Interviewer: What is the starting design, and how does it sit on its target?

The target, a MoaD/ThiS family protein from a Desulfurococcaceae archaeon: MRVLVKPYSVFRDRLGDEVILEFNENKVMVRDILLRLRVLYDINSTGVKPIVIVGNEIVSEDYIVEGDLVVLYLVPPFSGG

The starting binder, a 121-residue nanobody: QVQLQESGGGLVQAGGSLRLSCAASRSLDNAFLLNWYRQPPGMQRELVATIPSFGGANYADSVKGRFTISRDRARNTVYLQMNSLKPEDTGVYYCNAKFYDYETGGTYNYWGQGTQVTVSS

The two are predicted to dock like this:
């Protein structure tokens, strides 16, 4: 499974425009995606807890994503507008 | 609690235009996502357009260039301008607002009752 991560605001300072994560599984929990981002891109150093959006839904860390390619938005808790 | 009520649906000839309105009982200024969905006859509900708080409007490929989502903050209203309508655009159109509570991490999800759009050839 591939997860295309699209960061916003402070998370762009860590990830740039976007990153692709690869998982051997075809079902992955959001918590495991966030752990990978923390380890690979140090997103916890922002001091900001991300809001995660998949399929136009705000999802929790317990949410399970599945499929071949999943788009995930990584958004700070404060509004950009 | 937020109450959402859609209006502006109806019967229109192919190539025509309609403007849907979604009136909210309270301010939508803090909505995290403002959406229009549609459900074609015998099909699953699908996302048509969205206004995220963190970026610009987005559209399904099938409506890109023909539909425009907008909002009037003073009237607590979300609009869907639908131009160059096709028979494939026939369905029930639903307004949706999603809120995020930054203190609890919880989400609140509000739906309207829907408005019928029928596009004849």
């Amino acid at each position: 499974m591939r997860v295309l991560v699209k960061p916003y605001s402070v998370f762009r300072d860590r990830l740039g425009d976007e990153v692709i994560l690869e998982f051997n599984e075809n079902k992955v929990m959001v918590r495991d995606i966030l752990l990978r981002l923390r380890v690979l891109y140090d997103i916890n150093s922002t001091g900001v807890k991300p809001i995660v959006i998949v399929g136009n839904e705000i999802v929790s860390e317990d949410y399970i994503v599945e499929g071949d390619l999943v788009v995930l938005y990584l958004v700070p808790p404060f509004s950009g507008g | 609690q937020v109450q959402l009520q859609e209006s502006g649906g109806g019967l229109v000839q192919a190539g025509g235009s309609l403007r849907l309105s979604c009136a909210a009982s309270r301010s939508l200024d803090n909505a995290f996502l403002l959406n229009w969905y549609r459900q074609p006859p015998g099909m699953q509900r699908e996302l048509v357009a969205t206004i995220p708080s963190f970026g610009g409007a987005n559209y399904a490929d099938s409506v890109k260039g023909r539909f425009t989502i907008s909002r009037d903050r003073a009237r607590n209203t979300v609009y869907l301008q639908m131009n160059s309508l096709k028979p494939e655009d026939t369905g029930v159109y639903y307004c949706n607002a999603k809120f995020y509570d930054y203190e609890t991490g919880g989400t609140y999800n509000y739906w309207g009752q829907g408005t019928q759009v029928t596009v004849s050839s």

Designer: Numbering each chain sequentially, binder Phe32, Phe54, Tyr100 and Tyr102 cover a hydrophobic patch that includes the target's strand residues Ile51, Ile53 and Val75. Binder Asn35 and Tyr37 hydrogen-bond to the target's loop residue Asn56, and binder Lys98 forms a salt bridge with its neighbour Glu57. All structures and binding changes here are computed, not measured.

Interviewer: The first round changes binder Thr50 to Asn in CDR2 and Tyr102 to Phe in CDR3. What happens?

Designer: Thr50 grazes target Asn56, while Tyr102 touches target Ile51, Pro77 and Phe78 and hydrogen-bonds to Pro77's backbone. The pair is predicted to bind more weakly, with no reliable placement. Losing the tyrosine hydroxyl may matter, but either mutation could be responsible.

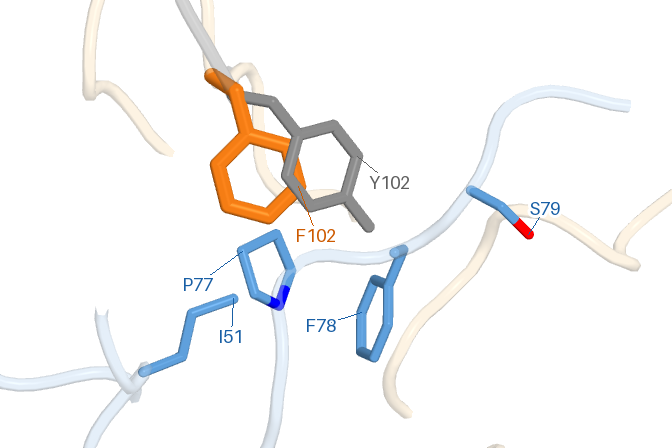
Tyr102 to Phe beside target Ile51, Pro77 and Phe78, with the old side chain gray, the new one orange and target residues blue. Only one of the repeated predictions is pictured each time, with dashes for its possible hydrogen bonds; a bond that most other predictions lack is treated as absent in the text.

Interviewer: What about Tyr100 to His, in CDR3?

Designer: Tyr100 lies against target Ile51 and Ile58. The modelled interaction gets stronger, making this the current lead. His100 keeps only Ile51, and Tyr102 loses its hydrogen bond, but binder Phe32 gains target Phe78, and Thr107 trades packing for a hydrogen bond to target Ile58's backbone. The smaller ring may let its neighbours settle differently.

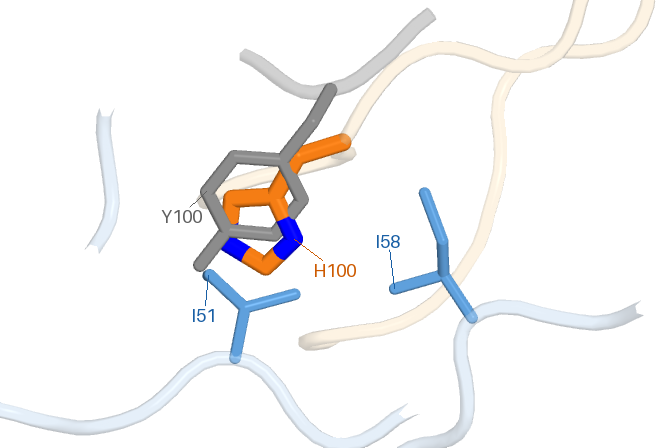
Tyr100 to His, with target Ile51 and Ile58.

Interviewer: And Phe32 to Leu, in CDR1?

Designer: Phe32 spans target Ile51, Ile53, Ile58, Val75, Pro77 and Phe78. The variant ranks about the same, so the lead stays. Leucine reaches only Ile51 and Ile58, and binder Thr107 reverts from hydrogen bonding to packing. The contacts don't explain why so much can be given up.

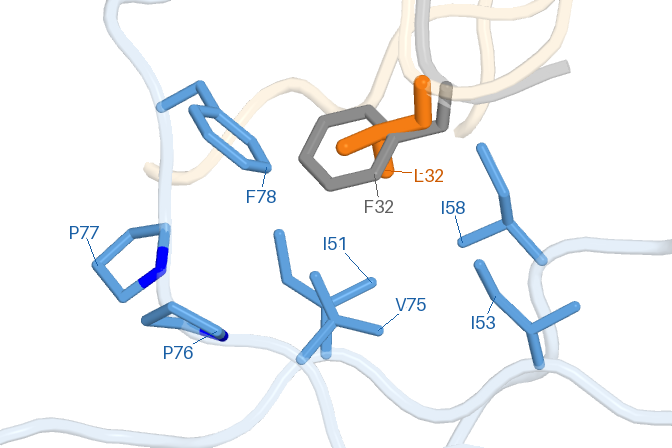
Phe32 to Leu, with target Ile51, Ile53, Ile58 and Val75 through Phe78.

Interviewer: How do Ser53 to Trp and Gly105 to Ala fare together?

Designer: Binder Ser53, in CDR2, has no consistent partner, and Gly105, in CDR3, just brushes target Ser60. Predicted affinity decreases sharply, and the complex becomes uncertain. Tryptophan might crowd the interface, or alanine might restrict the loop.

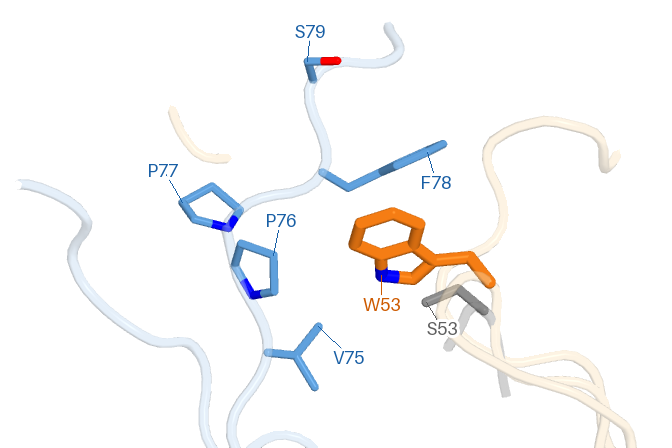
Ser53 to Trp, near target Val75 through Ser79.

Interviewer: What does Phe54 to Ile do?

Designer: This CDR2 ring rests among target Tyr8, Ile53, Tyr73 and Val75. The variant ranks far lower and has no dependable pose. Isoleucine is hydrophobic too, so the site probably needs a ring's reach and flat face.

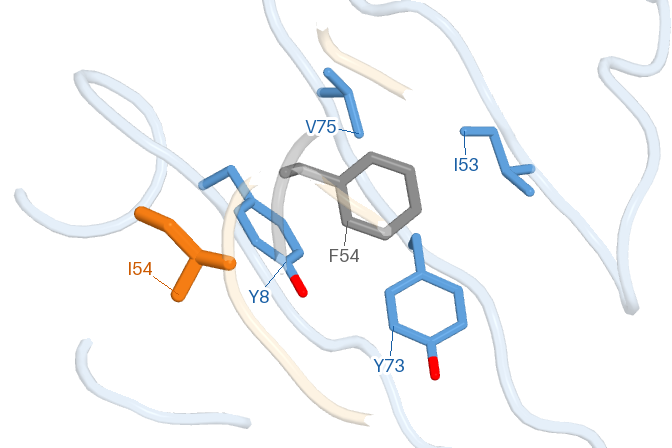
Phe54 to Ile, with target Tyr8, Ile53, Tyr73 and Val75.

Interviewer: Suppose Ala31 to Leu is paired with Gly106 to Tyr?

Designer: Neither binder residue, in CDR1 and CDR3 respectively, regularly touches the target. Even so, the modelled interaction gets much weaker, with no clear docking. Contacts offer no explanation, though added bulk could distort either loop.

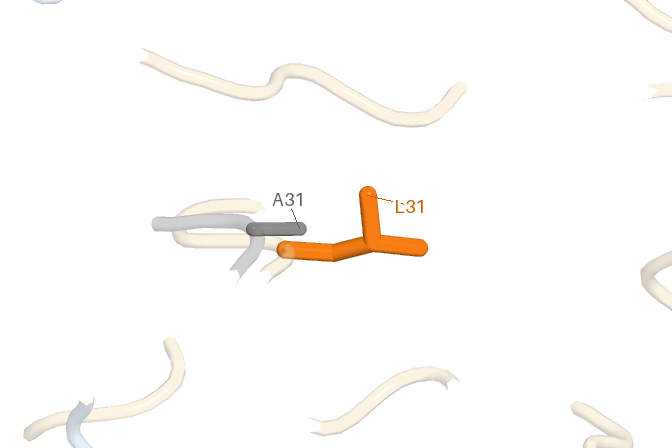
Ala31 to Leu, with no target residue close enough to draw.

Interviewer: And Phe54 to Ile together with Lys98 to Arg?

Designer: Phe54 occupies the site by target Tyr8 and Tyr73, and Lys98, in CDR3, pairs with target Glu57. This ranks far worse, without a credible pose. Ile54 alone already does that, so we learn little about arginine.

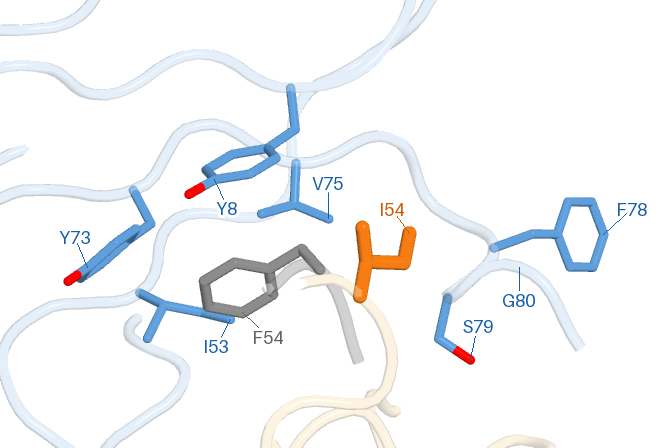
Phe54 to Ile, overlaid on the lead's pose, near target Tyr8, Ile53, Tyr73 and Val75.

Interviewer: What comes of Thr107 to Ser with Tyr108 to Glu, both in CDR3?

Designer: Thr107 hydrogen-bonds to target Ile58's backbone, and Tyr108 has no lasting contact. The pair is predicted to bind much more tightly and becomes the current lead. Ser107 keeps that bond and adds one to target Glu57, plus a backbone-to-backbone bond with Ile58, which binder His100 now touches too. Dropping threonine's methyl may let the chains approach more closely. Glu108 makes no regular contact, but could contribute indirectly.

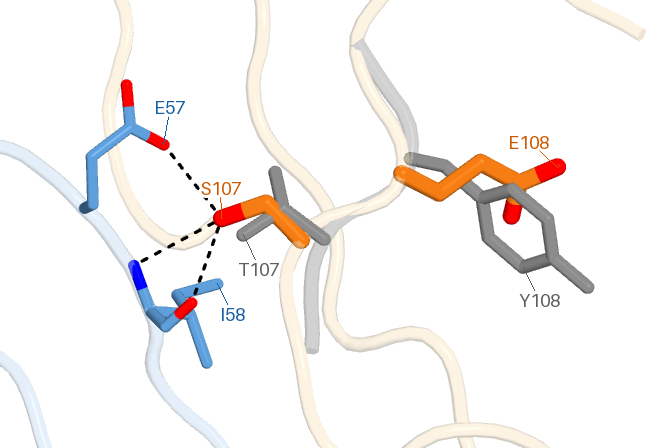
Thr107 to Ser and Tyr108 to Glu, with target Glu57 and Ile58.

Interviewer: How about Thr50 to Ser with Phe99 to Ile?

Designer: Thr50 only skims target Asn56, as Phe99 in CDR3 does target Ile58. The variant ranks lower. Ser50 gains a hydrogen bond to Asn56 and Ile99 stays peripheral, but binder Ser107 loses its hydrogen bonds and merely leans on Ile58. That loss probably outweighs the gain, whichever mutation causes it.

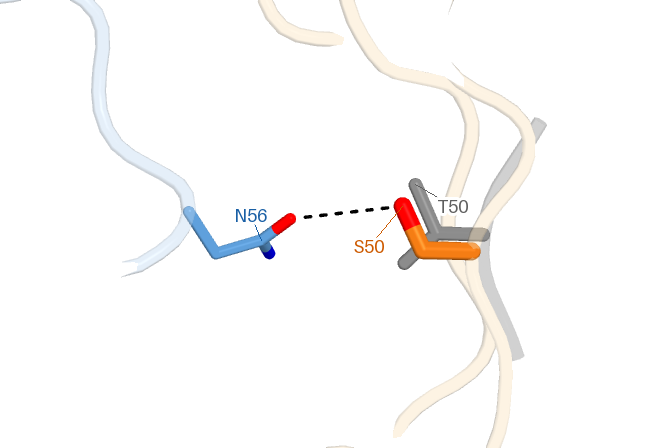
Thr50 to Ser, with target Asn56.

Interviewer: What follows from Lys98 to Val with Ser107 to Asp?

Designer: Lys98 touches target Asn56 and salt-bridges Glu57, while Ser107 bonds to Glu57 and Ile58. Predicted affinity decreases steeply, and no convincing complex emerges. Removing a positive charge and adding a negative one near Glu57 could both hurt.

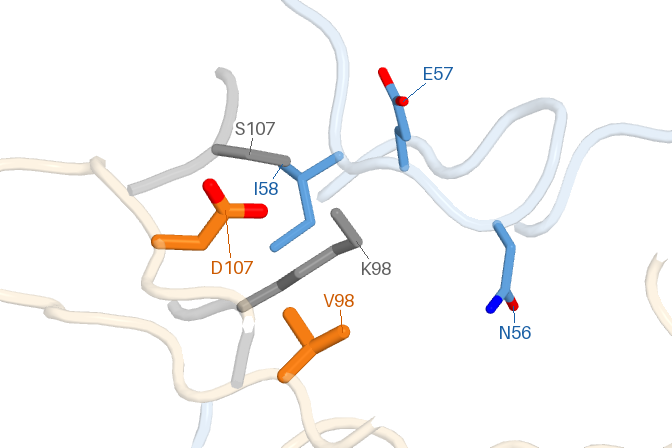
Lys98 to Val and Ser107 to Asp, with target Asn56, Glu57 and Ile58.

Interviewer: And Phe54 to Tyr?

Designer: Phe54 still contacts target Tyr8, Ile53, Tyr73 and Val75. With tyrosine, the modelled interaction gets weaker. The partners are unchanged, so contacts don't explain it, but burying a hydroxyl in a hydrophobic site may be costly.

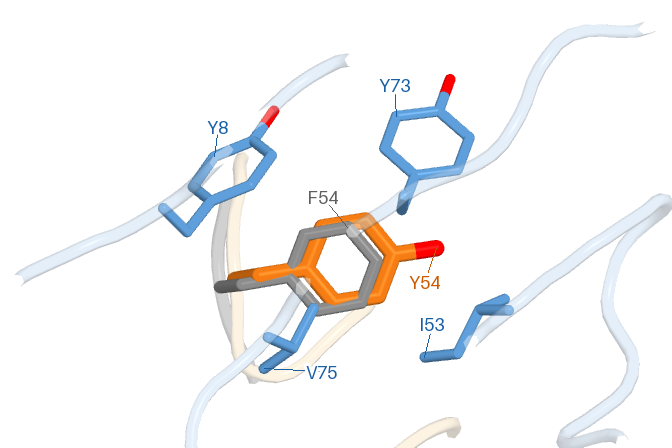
Phe54 to Tyr, with target Tyr8, Ile53, Tyr73 and Val75.

Interviewer: Where does Lys98 to Asp with Gly106 to Thr land?

Designer: Lys98 supplies the salt bridge, and Gly106 now lightly touches target Ile58, Val59 and Ser60. The pair ranks far worse, and its placement is unresolved. Aspartate would be expected to repel target Glu57, although losing glycine's flexibility could also count.

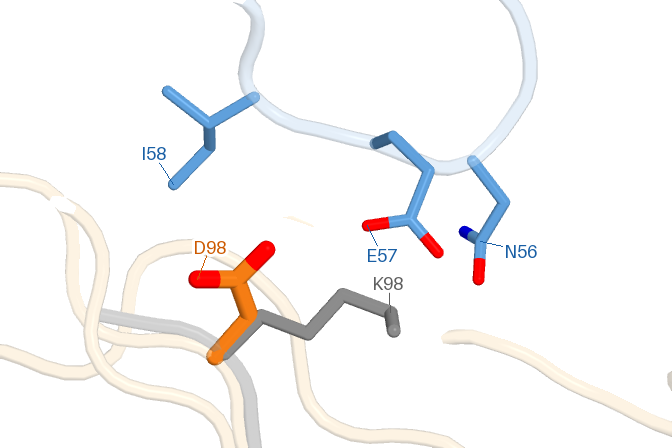
Lys98 to Asp, overlaid on the lead's pose, near target Asn56, Glu57 and Ile58.

Interviewer: What about Phe32 to Tyr?

Designer: In this lead, Phe32 touches target Ile51, Ile53, Ile58, Val75, Pro77 and Ser79. Predicted affinity increases, and this becomes the current lead. Tyr32 keeps the isoleucines and valine, and swaps Pro77 and Ser79 for Phe78, hydrogen-bonding to its backbone. Binder Asn30 also reaches Phe78. The hydroxyl likely pays off here because it finds a polar partner.

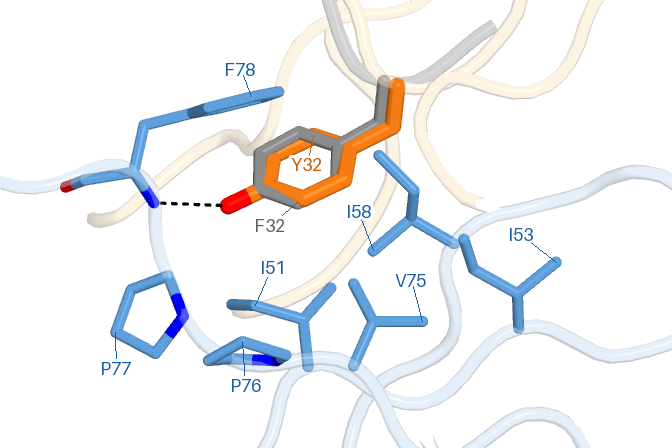
Phe32 to Tyr, with target Ile51, Ile53, Ile58 and Val75 through Phe78.

Interviewer: And Ser53 to Ala?

Designer: Binder Ser53 now rests against target Phe78. Predicted affinity is essentially unchanged, so serine stays. Alanine keeps that contact, and binder Tyr32 adds a hydrogen bond to target Pro76's backbone. Serine's hydroxyl seems dispensable.

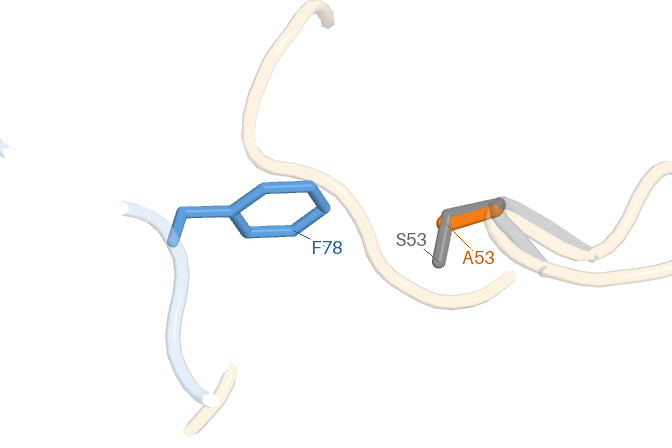
Ser53 to Ala, with target Phe78.

Interviewer: How does Phe54 to His with Phe99 to Tyr do?

Designer: Phe54 fills its hydrophobic site, while Phe99 hardly meets target Ile58. The pair is predicted to bind far more weakly, with no trustworthy pose. A smaller, polar ring at 54 is the likelier cause, but it isn't tested alone.

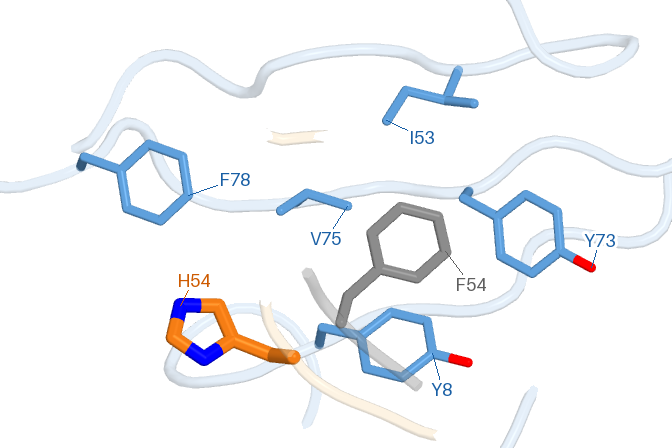
Phe54 to His, overlaid on the lead's pose, near target Tyr8, Ile53, Tyr73 and Val75.

Interviewer: What happens with Ser107 to Ile?

Designer: Ser107 hydrogen-bonds to target Glu57 and Ile58's backbone. The mutation ranks worse. Ile107 replaces those bonds with packing against target Ile58 and Val59, while binder Tyr102 gains target Pro77 and Tyr32 loses target Ile53. Hydrophobic bulk appears a poor substitute for close polar pairing.

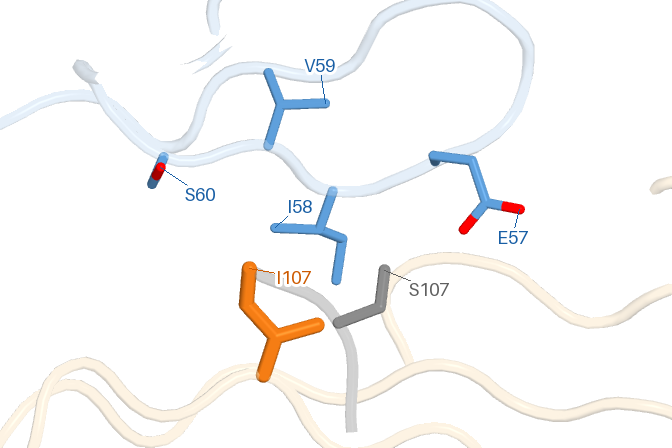
Ser107 to Ile, with target Glu57 through Ser60.

Interviewer: And Phe54 to Val?

Designer: The ring reaches target Tyr8, Ile53, Tyr73 and Val75. The modelled interaction gets far weaker, and the binder finds no well-defined position. Like isoleucine, valine probably leaves the site underfilled.

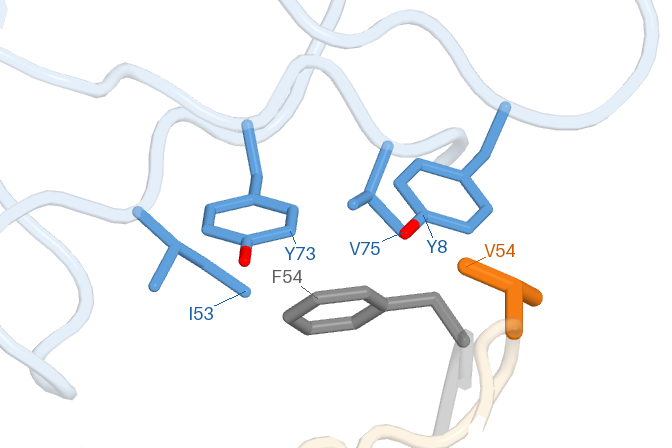
Phe54 to Val, with target Tyr8, Ile53, Tyr73 and Val75.

Interviewer: What about Thr50 to Asp?

Designer: In the current lead, Thr50 hydrogen-bonds to target Asn56. Aspartate ranks far lower, leaving the pose in doubt. A charge may be hard to bury there, especially with target Glu57 nearby.

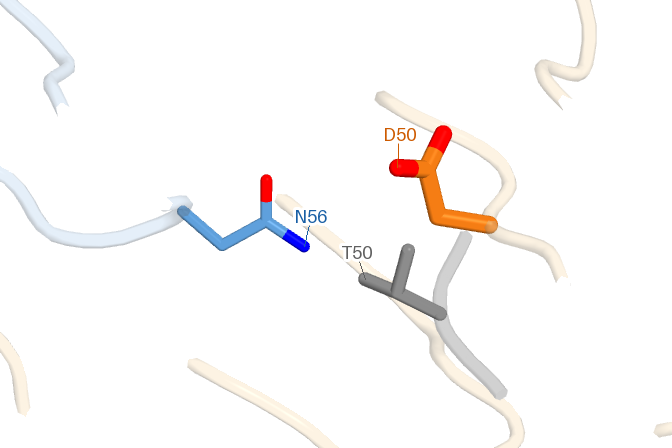
Thr50 to Asp, with target Asn56.

Interviewer: Which design comes out best overall?

Designer: The one carrying Phe32 to Tyr, Tyr100 to His, Thr107 to Ser and Tyr108 to Glu. It is predicted to bind much more tightly than the start, with a confidently modelled interface.

Its sequence: QVQLQESGGGLVQAGGSLRLSCAASRSLDNAYLLNWYRQPPGMQRELVATIPSFGGANYADSVKGRFTISRDRARNTVYLQMNSLKPEDTGVYYCNAKFHDYETGGSENYWGQGTQVTVSS

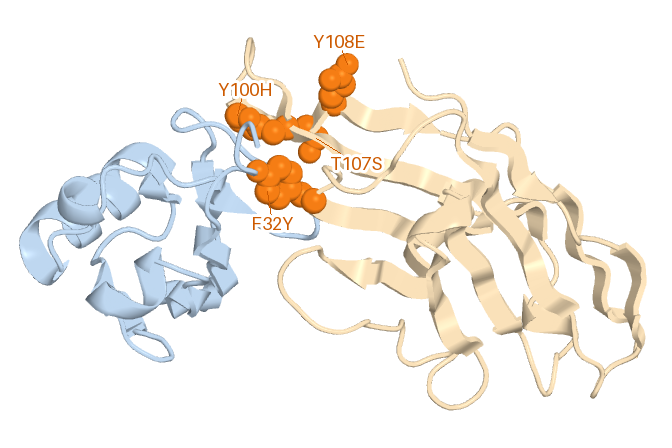
The whole final complex, with the target pale blue, the binder pale orange and side chains that differ from the start as orange spheres.

Interviewer: So what does this target want from a binder?

Designer: On the hydrophobic patch, the predictions favor phenylalanine at binder position 54, tyrosine at 32, where it can bond to target Phe78's backbone, and histidine over tyrosine at 100. Around target Asn56, they favor keeping binder Asn35, Tyr37 and Thr50 as neutral hydrogen-bond partners, with Leu33 and Leu47 alongside. At target Glu57 and Ile58, they favor binder Lys98 for its salt bridge and a small, polar Ser107, whose gain comes jointly with Glu108.

They disfavor branched or more polar replacements at 54, aspartate at 50 and isoleucine at 107. Acids at 98 or 107, bulk at 31 or 53, and replacing Gly105 or Gly106 also look risky, though that evidence comes only from paired mutations.